Engineer: A tryptophan sits in a loop of the site, beside a surface made mostly of helices. The target is a putative enzyme from Actinomycetes, related to lactoylglutathione lyase, and the binder is an antibody Fv. How do the two meet?

Target: MITGVAKVVVPVDDQERAKQFWTGAIGFNVVMDEVHGDERWIEVEAPDRSVVLVLSRRPSDEPRRQVPAALPHSNVFLTCEDIEQTYAELTGRGVRFPTPPAEMHFGMWSMFEDWEGTRFALGQWGSPSA

Starting design: VH: QVQLVQSGAEVKKPGSSVKVSCKASGYTSKFSFDHWVRQAPGQGLEWIGYIFPAKNAPEYNQKFKDKATITADESTNTAYMELSSLRSEDTAVYYCARIYPHRRYWGQGTLVTVSS VL: DIQMTQSPSTLSASVGDRVTITCSASSSNIDVHWYQQKPGKAPKLLIYTTSKLQSGVPARFSGSGSGTEFTLTISSLQPDDFATYYCHQQDFFSSTFGQGTKVEVK

This is the structural model for those sequences.
Amino acid sequence: MITGVAKVVVPVDDQERAKQFWTGAIGFNVVMDEVHGDERWIEVEAPDRSVVLVLSRRPSDEPRRQVPAALPHSNVFLTCEDIEQTYAELTGRGVRFPTPPAEMHFGMWSMFEDWEGTRFALGQWGSPSA
Amino acid sequence: QVQLVQSGAEVKKPGSSVKVSCKASGYTSKFSFDHWVRQAPGQGLEWIGYIFPAKNAPEYNQKFKDKATITADESTNTAYMELSSLRSEDTAVYYCARIYPHRRYWGQGTLVTVSS
Amino acid sequence: DIQMTQSPSTLSASVGDRVTITCSASSSNIDVHWYQQKPGKAPKLLIYTTSKLQSGVPARFSGSGSGTEFTLTISSLQPDDFATYYCHQQDFFSSTFGQGTKVEVK
């Protein structure tokens, strides 16, 4: 039987930039960076070890998905304990937020972009402040 | 709100070093990033680097990686920048800036003059 | 690093003129910030995140742009606006100022 989700693929145009962004800006940890033939395999892990992202080179012939401006490109929805602090830290490191933190009925919602304009959802789904 | 006060002007000989301080007063926040920017006489602004004091994590413009050392003392709310192996082309006004998401505060600048 | 190129380098203008300064970036997916600097003074933030007016800055200043092209506009130049203007970007990989645009009395 299937027992879980092992890894999520994040397509990127530059694997070295992706590694630097996800570790230096976002705070994930490198758990693998290996070359197998002409392929480079990079894995970065969330600080709580909940998910591993595979930073995979986007094929040059793969069409870019069109996504409405209100929605993230990625299927990975990120969380944090304090969205205002995380927003300040990420913007201070130069991360763009096309959607700054805003209150929604389900909690706090935001979207940030990587260097190529891929949008990722970032939310505070619990209430750790107070 | 936030006020940044830098240390006074310095006159240094080539080959020496200088350490510039930048003390913040007023409202403070763990969200701030302390930047260093220089401006040579008659020239534009040039970014040197920053530090995130909460994590003691400096980042540098590659041009200044072997020239500048940025540190911070969170207990005194003070950032520092040390310049080593000074040369005449290092003569400039050096600014500190504290950057929040919606606000940016600048120090008054520190003139460093390098001459024999 | 992302290069920021301002145009023009120098601009002669009279009080009341509409002034437009442009900034071209070597890469997209950035925000641009605009600073004013007068001789002997620290830079002063005017516009952040491309188009947001900083608190206390007169409404005659505005910013716009997207992609690689950004503008600062002064709708009606005032005597206090003769200064040098810089565009600035910061992404995770770099922080870059444009070379500056001096706005001087015609």

Analyst: The light chain lies against the target's Trp115 and the helix holding Phe21, while the heavy chain covers the helix from Gln85 to Arg93. All structures and binding effects here are computed, and none is measured. Numbering is sequential along each chain. Binder residues are marked heavy or light, and the rest are the target's.

Engineer: What happens with light Asp91 to Tyr and light Phe93 to Glu, both in CDR-L3?

Analyst: That design is far inferior to the start by the score. Light Asp91 only grazes Arg93 and Gly94, while light Phe93 rests on Arg17, Gln20 and Trp115. The variant has no reliable pose. Trading that ring for a charge may be the cost, but the swaps cannot be separated.

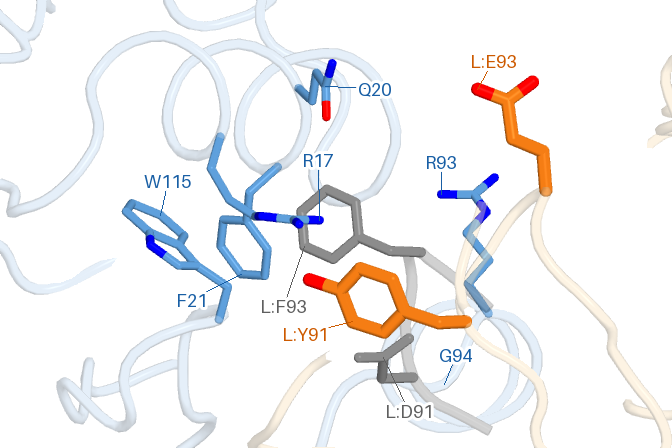
Light Asp91 to Tyr and light Phe93 to Glu near the target's Arg93 and Trp115, with old side chains gray, new ones orange and target residues blue. Each close-up shows one of several predicted models, with close polar atoms joined by dashes; the text goes by what most predictions agree on, which may be fewer bonds.

Engineer: And heavy Phe33 to Trp, in CDR-H1?

Analyst: By the score, it is inferior to the start. The phenylalanine lies against Glu89, Gly92 and Arg93, and tryptophan keeps only the last two. The larger ring probably fits this helix end less well.

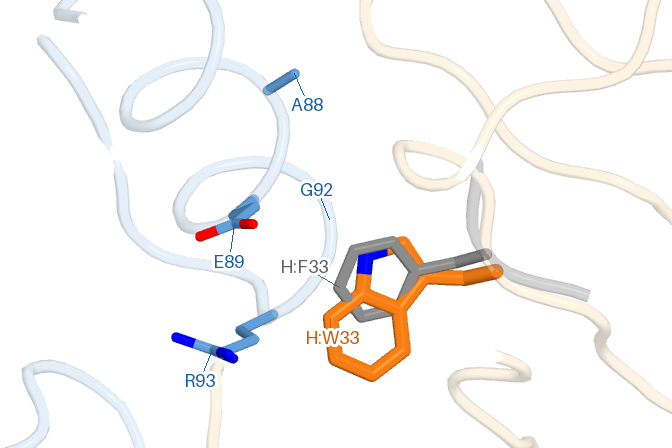
Heavy Phe33 to Trp, with the target's Glu89, Gly92 and Arg93.

Engineer: What about heavy Phe31 to Asp, in the same loop?

Analyst: The score rates it far inferior. The ring covers Gln85 and Ala88, and with aspartate the complex cannot be placed with confidence. A short acid offers little nonpolar surface, and nearby Glu84 and Glu89 may repel it.

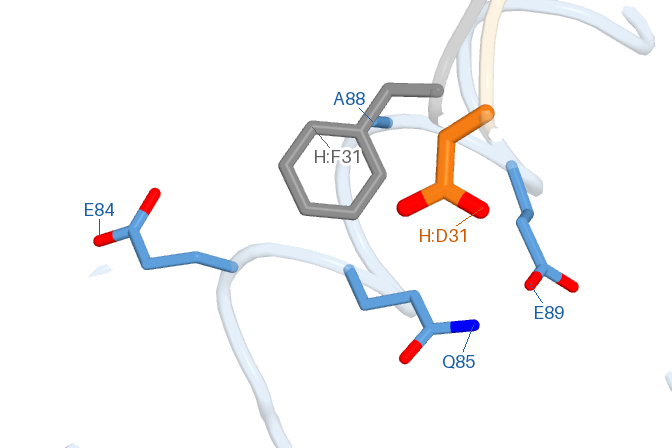
Heavy Phe31 to Asp, laid onto the earlier pose, with the target's Glu84, Gln85, Ala88 and Glu89.

Engineer: How does light Phe92 to Lys, in CDR-L3, fare?

Analyst: It is far inferior to the start by the score. The phenylalanine nestles against Gln20, Phe21, Gly24 and Ala25, and its backbone hydrogen-bonds to that of Arg93. Lysine yields no dependable pose, plausibly because a flexible, charged chain suits this largely nonpolar patch poorly.

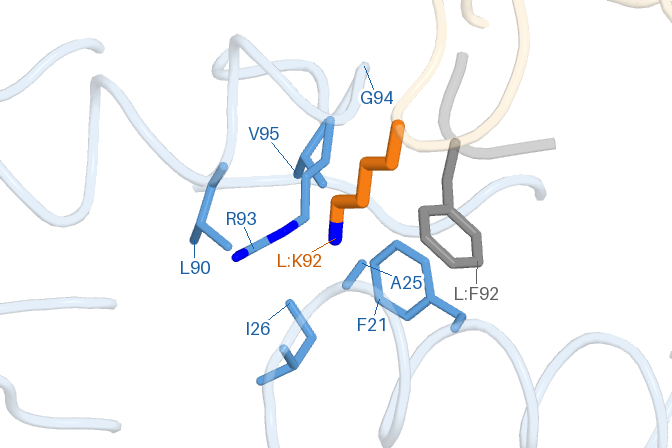
Light Phe92 to Lys, laid onto the earlier pose, with the target's Phe21, Ala25 and Arg93.

Engineer: Suppose light Phe92 to Val comes with light Phe93 to Tyr?

Analyst: The pair is far inferior by the score, and its pose is uncertain. Valine is nonpolar but may be too short to span Gln20 to Ala25, while tyrosine adds a hydroxyl to the ring beside Trp115. Either could be responsible.

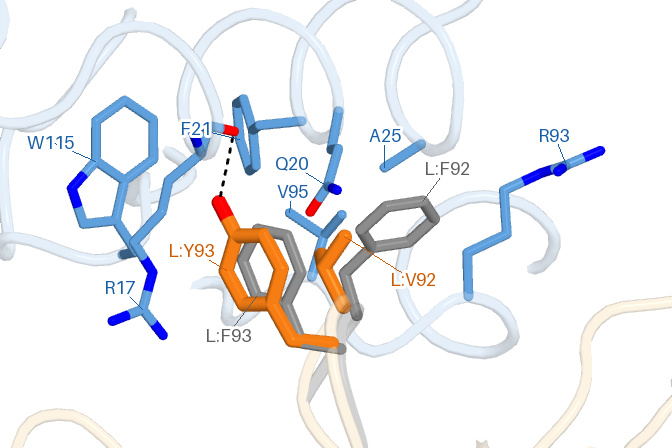
Light Phe92 to Val and light Phe93 to Tyr, with the target's Phe21, Ala25 and Trp115.

Engineer: And heavy His102 to Tyr, in CDR-H3, with light Phe93 to Thr?

Analyst: This design also ranks far inferior by the score. Heavy His102 merely brushes Tyr87, whereas threonine removes a ring that touches Arg17, Gln20 and Trp115. That makes the light swap the likelier cause, though no trustworthy pose exists to check.

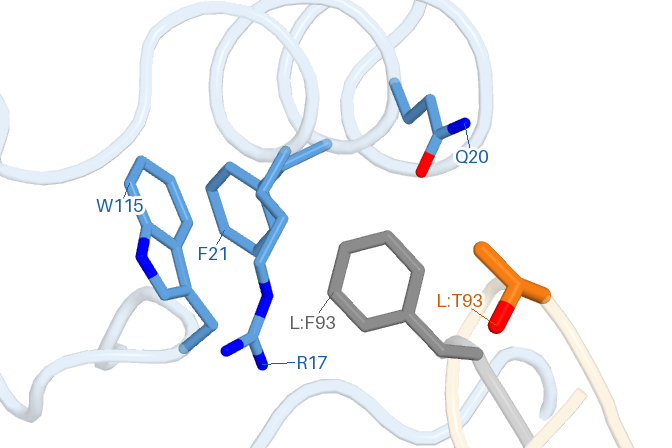
Light Phe93 to Thr, with the target's Arg17, Gln20 and Trp115.

Engineer: What of light Ser28 to Trp, in CDR-L1, with light Phe93 to Gln?

Analyst: By the score it is far inferior, so the start remains the best design so far. The serine hardly reaches Trp115, and the variant's placement is unresolved. A ring added there evidently does not rescue a design lacking light Phe93, and it may do harm itself.

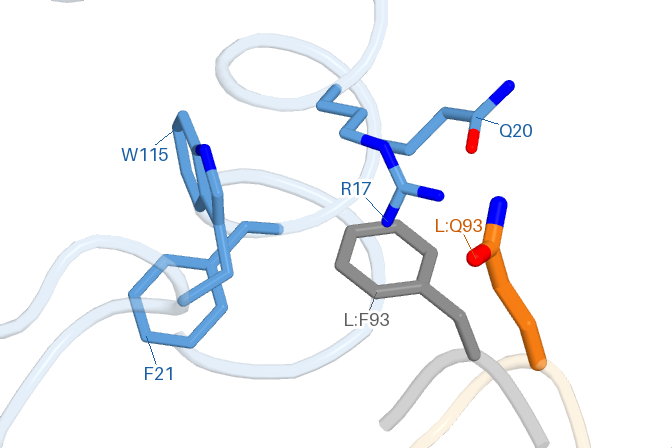
Light Phe93 to Gln, laid onto the earlier pose, with the target's Arg17, Gln20 and Trp115.

Engineer: How about heavy Ala57 to Glu, in CDR-H2, with light Asp91 to Asn?

Analyst: This one is superior by the score, and both swaps carry forward. The alanine has no steady contact, but glutamate forms a salt bridge with Arg93, which may also offset the positive heavy Lys55 close to that arginine. Light Asn91 skims Arg93 and Gly94 as the aspartate does. The bridge is a plausible explanation, but neither swap is isolated.

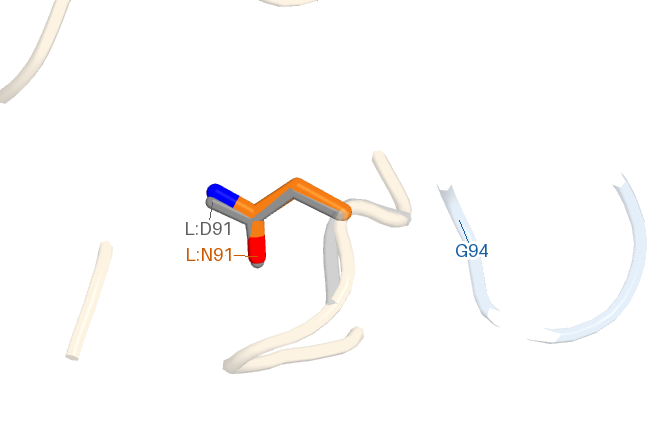
Light Asp91 to Asn, with the target's Gly94.

Engineer: And light Asp31 to Ile, in CDR-L1, with light Phe92 to Gln?

Analyst: It is far inferior to the best design so far by the score, with no credible pose. Isoleucine cannot make the aspartate's salt bridge to Arg96, and glutamine puts a polar group where a ring meets Phe21. Both losses could matter.

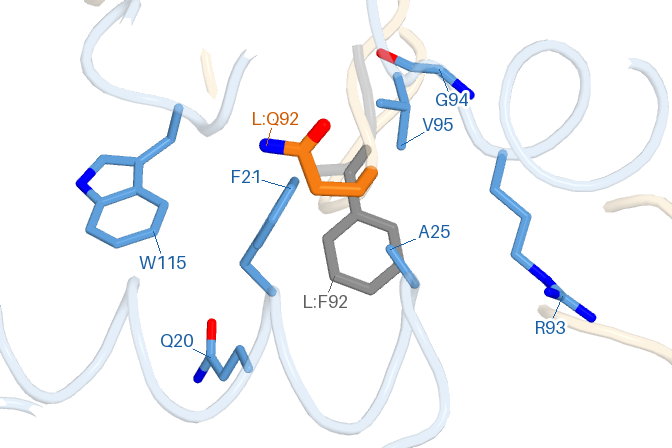
Light Phe92 to Gln, with the target's Gln20, Phe21 and Ala25.

Engineer: What do heavy Phe52 to Tyr, in CDR-H2, and light Gln90 to Tyr, in CDR-L3, give?

Analyst: A design superior by the score, now the best design so far. Heavy Tyr52 still leans on Glu89 and adds a hydrogen bond to it. Light Tyr90 keeps the hydrogen bond to the Gly92 backbone and lies over Gly92 and Gly94, where the lack of side chains lets a flat ring come close. Light Asp31 loses its packing against Arg96. Either tyrosine, or both, may account for the gain.

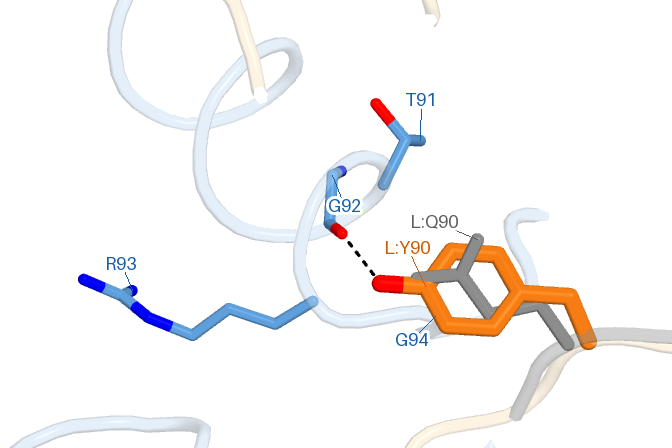
Light Gln90 to Tyr, with the target's Gly92 and Gly94.

Engineer: What about heavy Phe31 to Leu?

Analyst: The score is about level, and the swap is not kept. Leucine covers Gln85 and Ala88 as phenylalanine does. Elsewhere, heavy Pro101 gains contact with Ala88, light Asp31 with Arg96 and light Tyr90 with Arg93. Given the aspartate result, this position seems to need nonpolar bulk, aromatic or not.

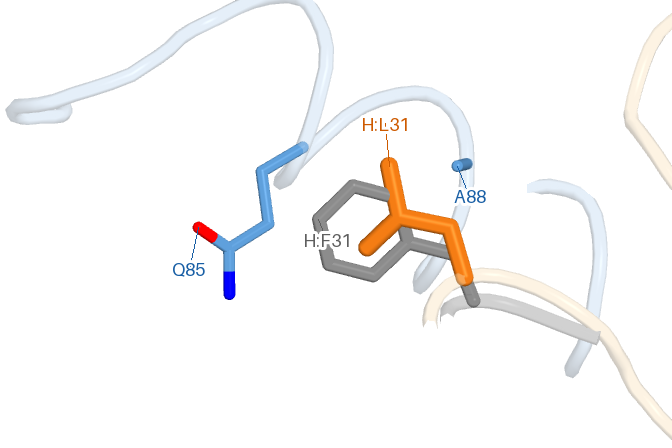
Heavy Phe31 to Leu, with the target's Gln85 and Ala88.

Engineer: And heavy Phe33 to Gly together with light Phe93 to Ser?

Analyst: Far inferior by the score. One ring is stripped from Glu89, Gly92 and Arg93, the other from Arg17, Gln20 and Trp115, and no convincing pose remains. Such small replacements presumably leave gaps under both chains.

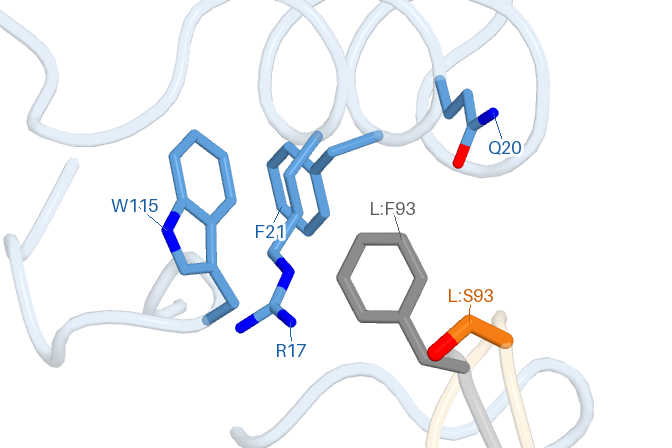
Light Phe93 to Ser, with the target's Arg17, Gln20 and Trp115.

Engineer: How does heavy Tyr52 to Asn do with light Phe92 to Asn?

Analyst: The score puts it far inferior to the best design so far. The pose shifts, with heavy Asn52 leaving Glu89 to graze Arg93, and light Asn92 leaving the Phe21 patch for Trp115. The salt bridges from heavy Lys55 to Glu89 and heavy Glu57 to Arg93 disappear, and heavy Phe33 comes off Glu89. A few new contacts, such as heavy Phe31 on Glu89, apparently cannot compensate.

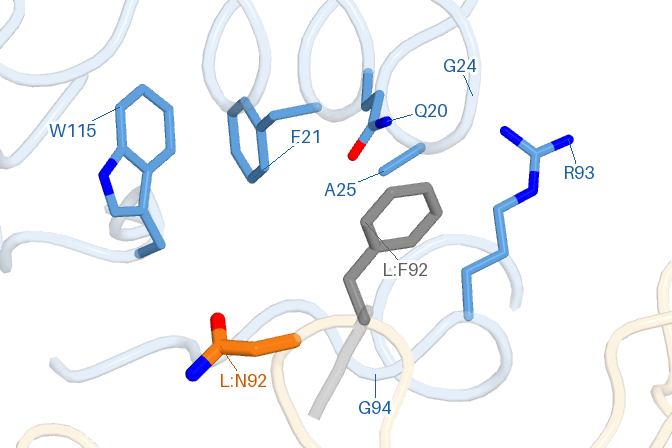
Light Phe92 to Asn, with the target's Phe21, Gly24 and Trp115.

Engineer: What about light Phe92 to Ala alone?

Analyst: It is inferior by the score. Alanine still touches Phe21 but loses Gln20, Gly24, Ala25 and the backbone hydrogen bond, which in the best design so far goes to Gly94. The heavy Lys55 salt bridge also goes, though light Asp31 regains packing on Arg96. The drop is milder than with lysine, suggesting that underfilling this patch costs less than putting a charge in it.

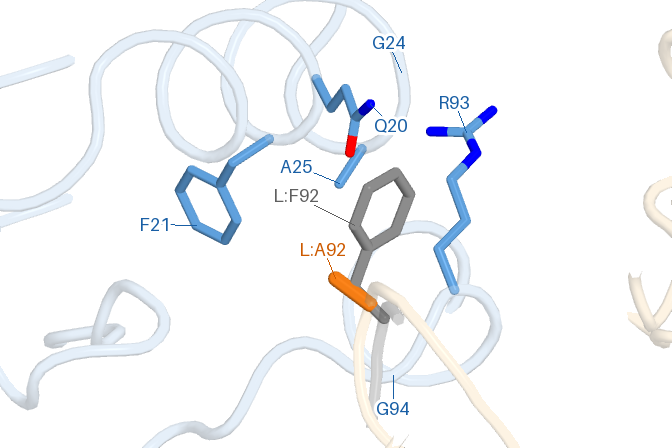
Light Phe92 to Ala, with the target's Gln20, Phe21, Gly24 and Ala25.

Engineer: And heavy Tyr52 to Leu with light Phe92 to Asn?

Analyst: That combination is far inferior by the score, and its pose is in doubt. Leucine has no hydroxyl for Glu89, and asparagine is small and polar for the Phe21 patch. With both changed, leucine cannot be judged alone.

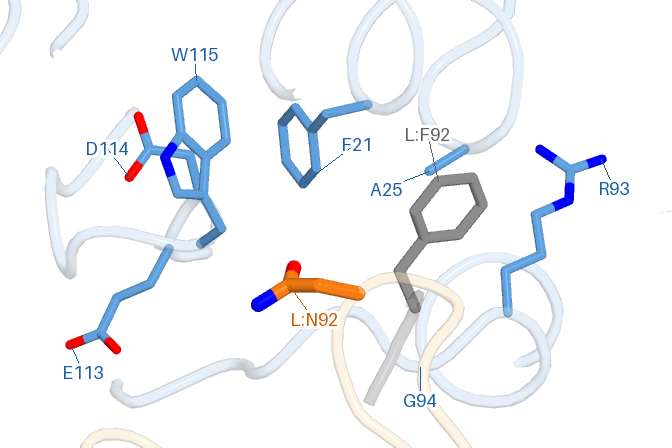
Light Phe92 to Asn, with the target's Phe21, Ala25 and Trp115.

Engineer: What does heavy Tyr52 to Trp do by itself?

Analyst: By the score it comes out far inferior. Tryptophan loses both the packing and the hydrogen bond with Glu89, and only brushes Gly24. The heavy Lys55 and heavy Glu57 salt bridges break, despite added contacts from heavy Phe31, heavy Pro101 and light Asp31. The double ring is probably too bulky for a place that accepts phenylalanine or tyrosine.

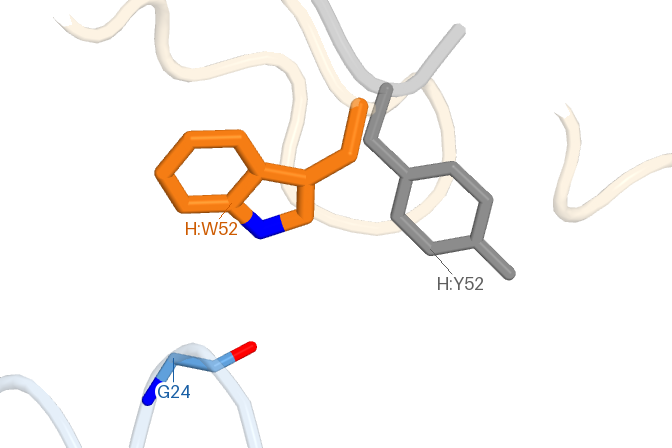
Heavy Tyr52 to Trp, with the old binder laid onto the new pose and the target's Gly24 drawn.

Engineer: And heavy Pro101 to Val, in CDR-H3?

Analyst: The design is superior by the score, and the swap is kept. Proline here only skims Tyr87 and Thr91, while valine sits against Tyr87 and Ala88. Heavy Tyr100 gains contact with Ala88 as heavy Phe31 loses it, light Asn29 reaches Gly117, and light Asp31 packs against Arg96 again. A branched side chain and a freer backbone may let the loop settle onto the helix.

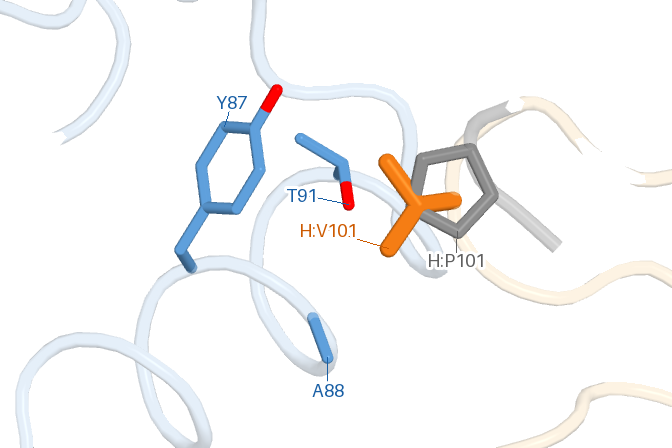
Heavy Pro101 to Val, with the target's Tyr87, Ala88 and Thr91.

Engineer: Which design is best overall?

Analyst: That one, which is far superior to the start by the score and has a confidently predicted interface. It carries heavy Tyr52, heavy Glu57, heavy Val101, light Tyr90 and light Asn91.

Final design: VH: QVQLVQSGAEVKKPGSSVKVSCKASGYTSKFSFDHWVRQAPGQGLEWIGYIYPAKNEPEYNQKFKDKATITADESTNTAYMELSSLRSEDTAVYYCARIYVHRRYWGQGTLVTVSS VL: DIQMTQSPSTLSASVGDRVTITCSASSSNIDVHWYQQKPGKAPKLLIYTTSKLQSGVPARFSGSGSGTEFTLTISSLQPDDFATYYCHQYNFFSSTFGQGTKVEVK

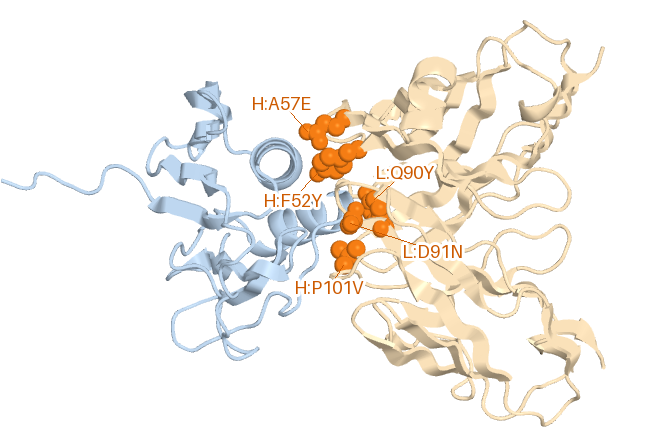
The whole final complex, with the target pale blue, the binder pale orange and side chains that differ from the start as orange spheres.

Engineer: So what does this target want from a binder?

Analyst: The predictions favor nonpolar cover on the helices, with matched charges alongside. That means light Phe92 on the Phe21 patch, light Phe93 beside Trp115, heavy Phe33 over Gly92 and Arg93, phenylalanine or leucine at heavy 31, and valine at heavy 101 against Tyr87 and Ala88. They also favor designs with heavy Tyr52 and heavy Lys55 meeting Glu89, heavy Glu57 pairing with Arg93, light Asp31 pairing with Arg96, and light Tyr90 over the glycines, though not every share is isolated.

They disfavor tryptophan at heavy 33 or 52, aspartate at heavy 31, and small or charged residues at light 92. Every design replacing light Phe93 also fares far worse, although always with a second swap, so keeping both CDR-L3 phenylalanines is the safer predicted choice.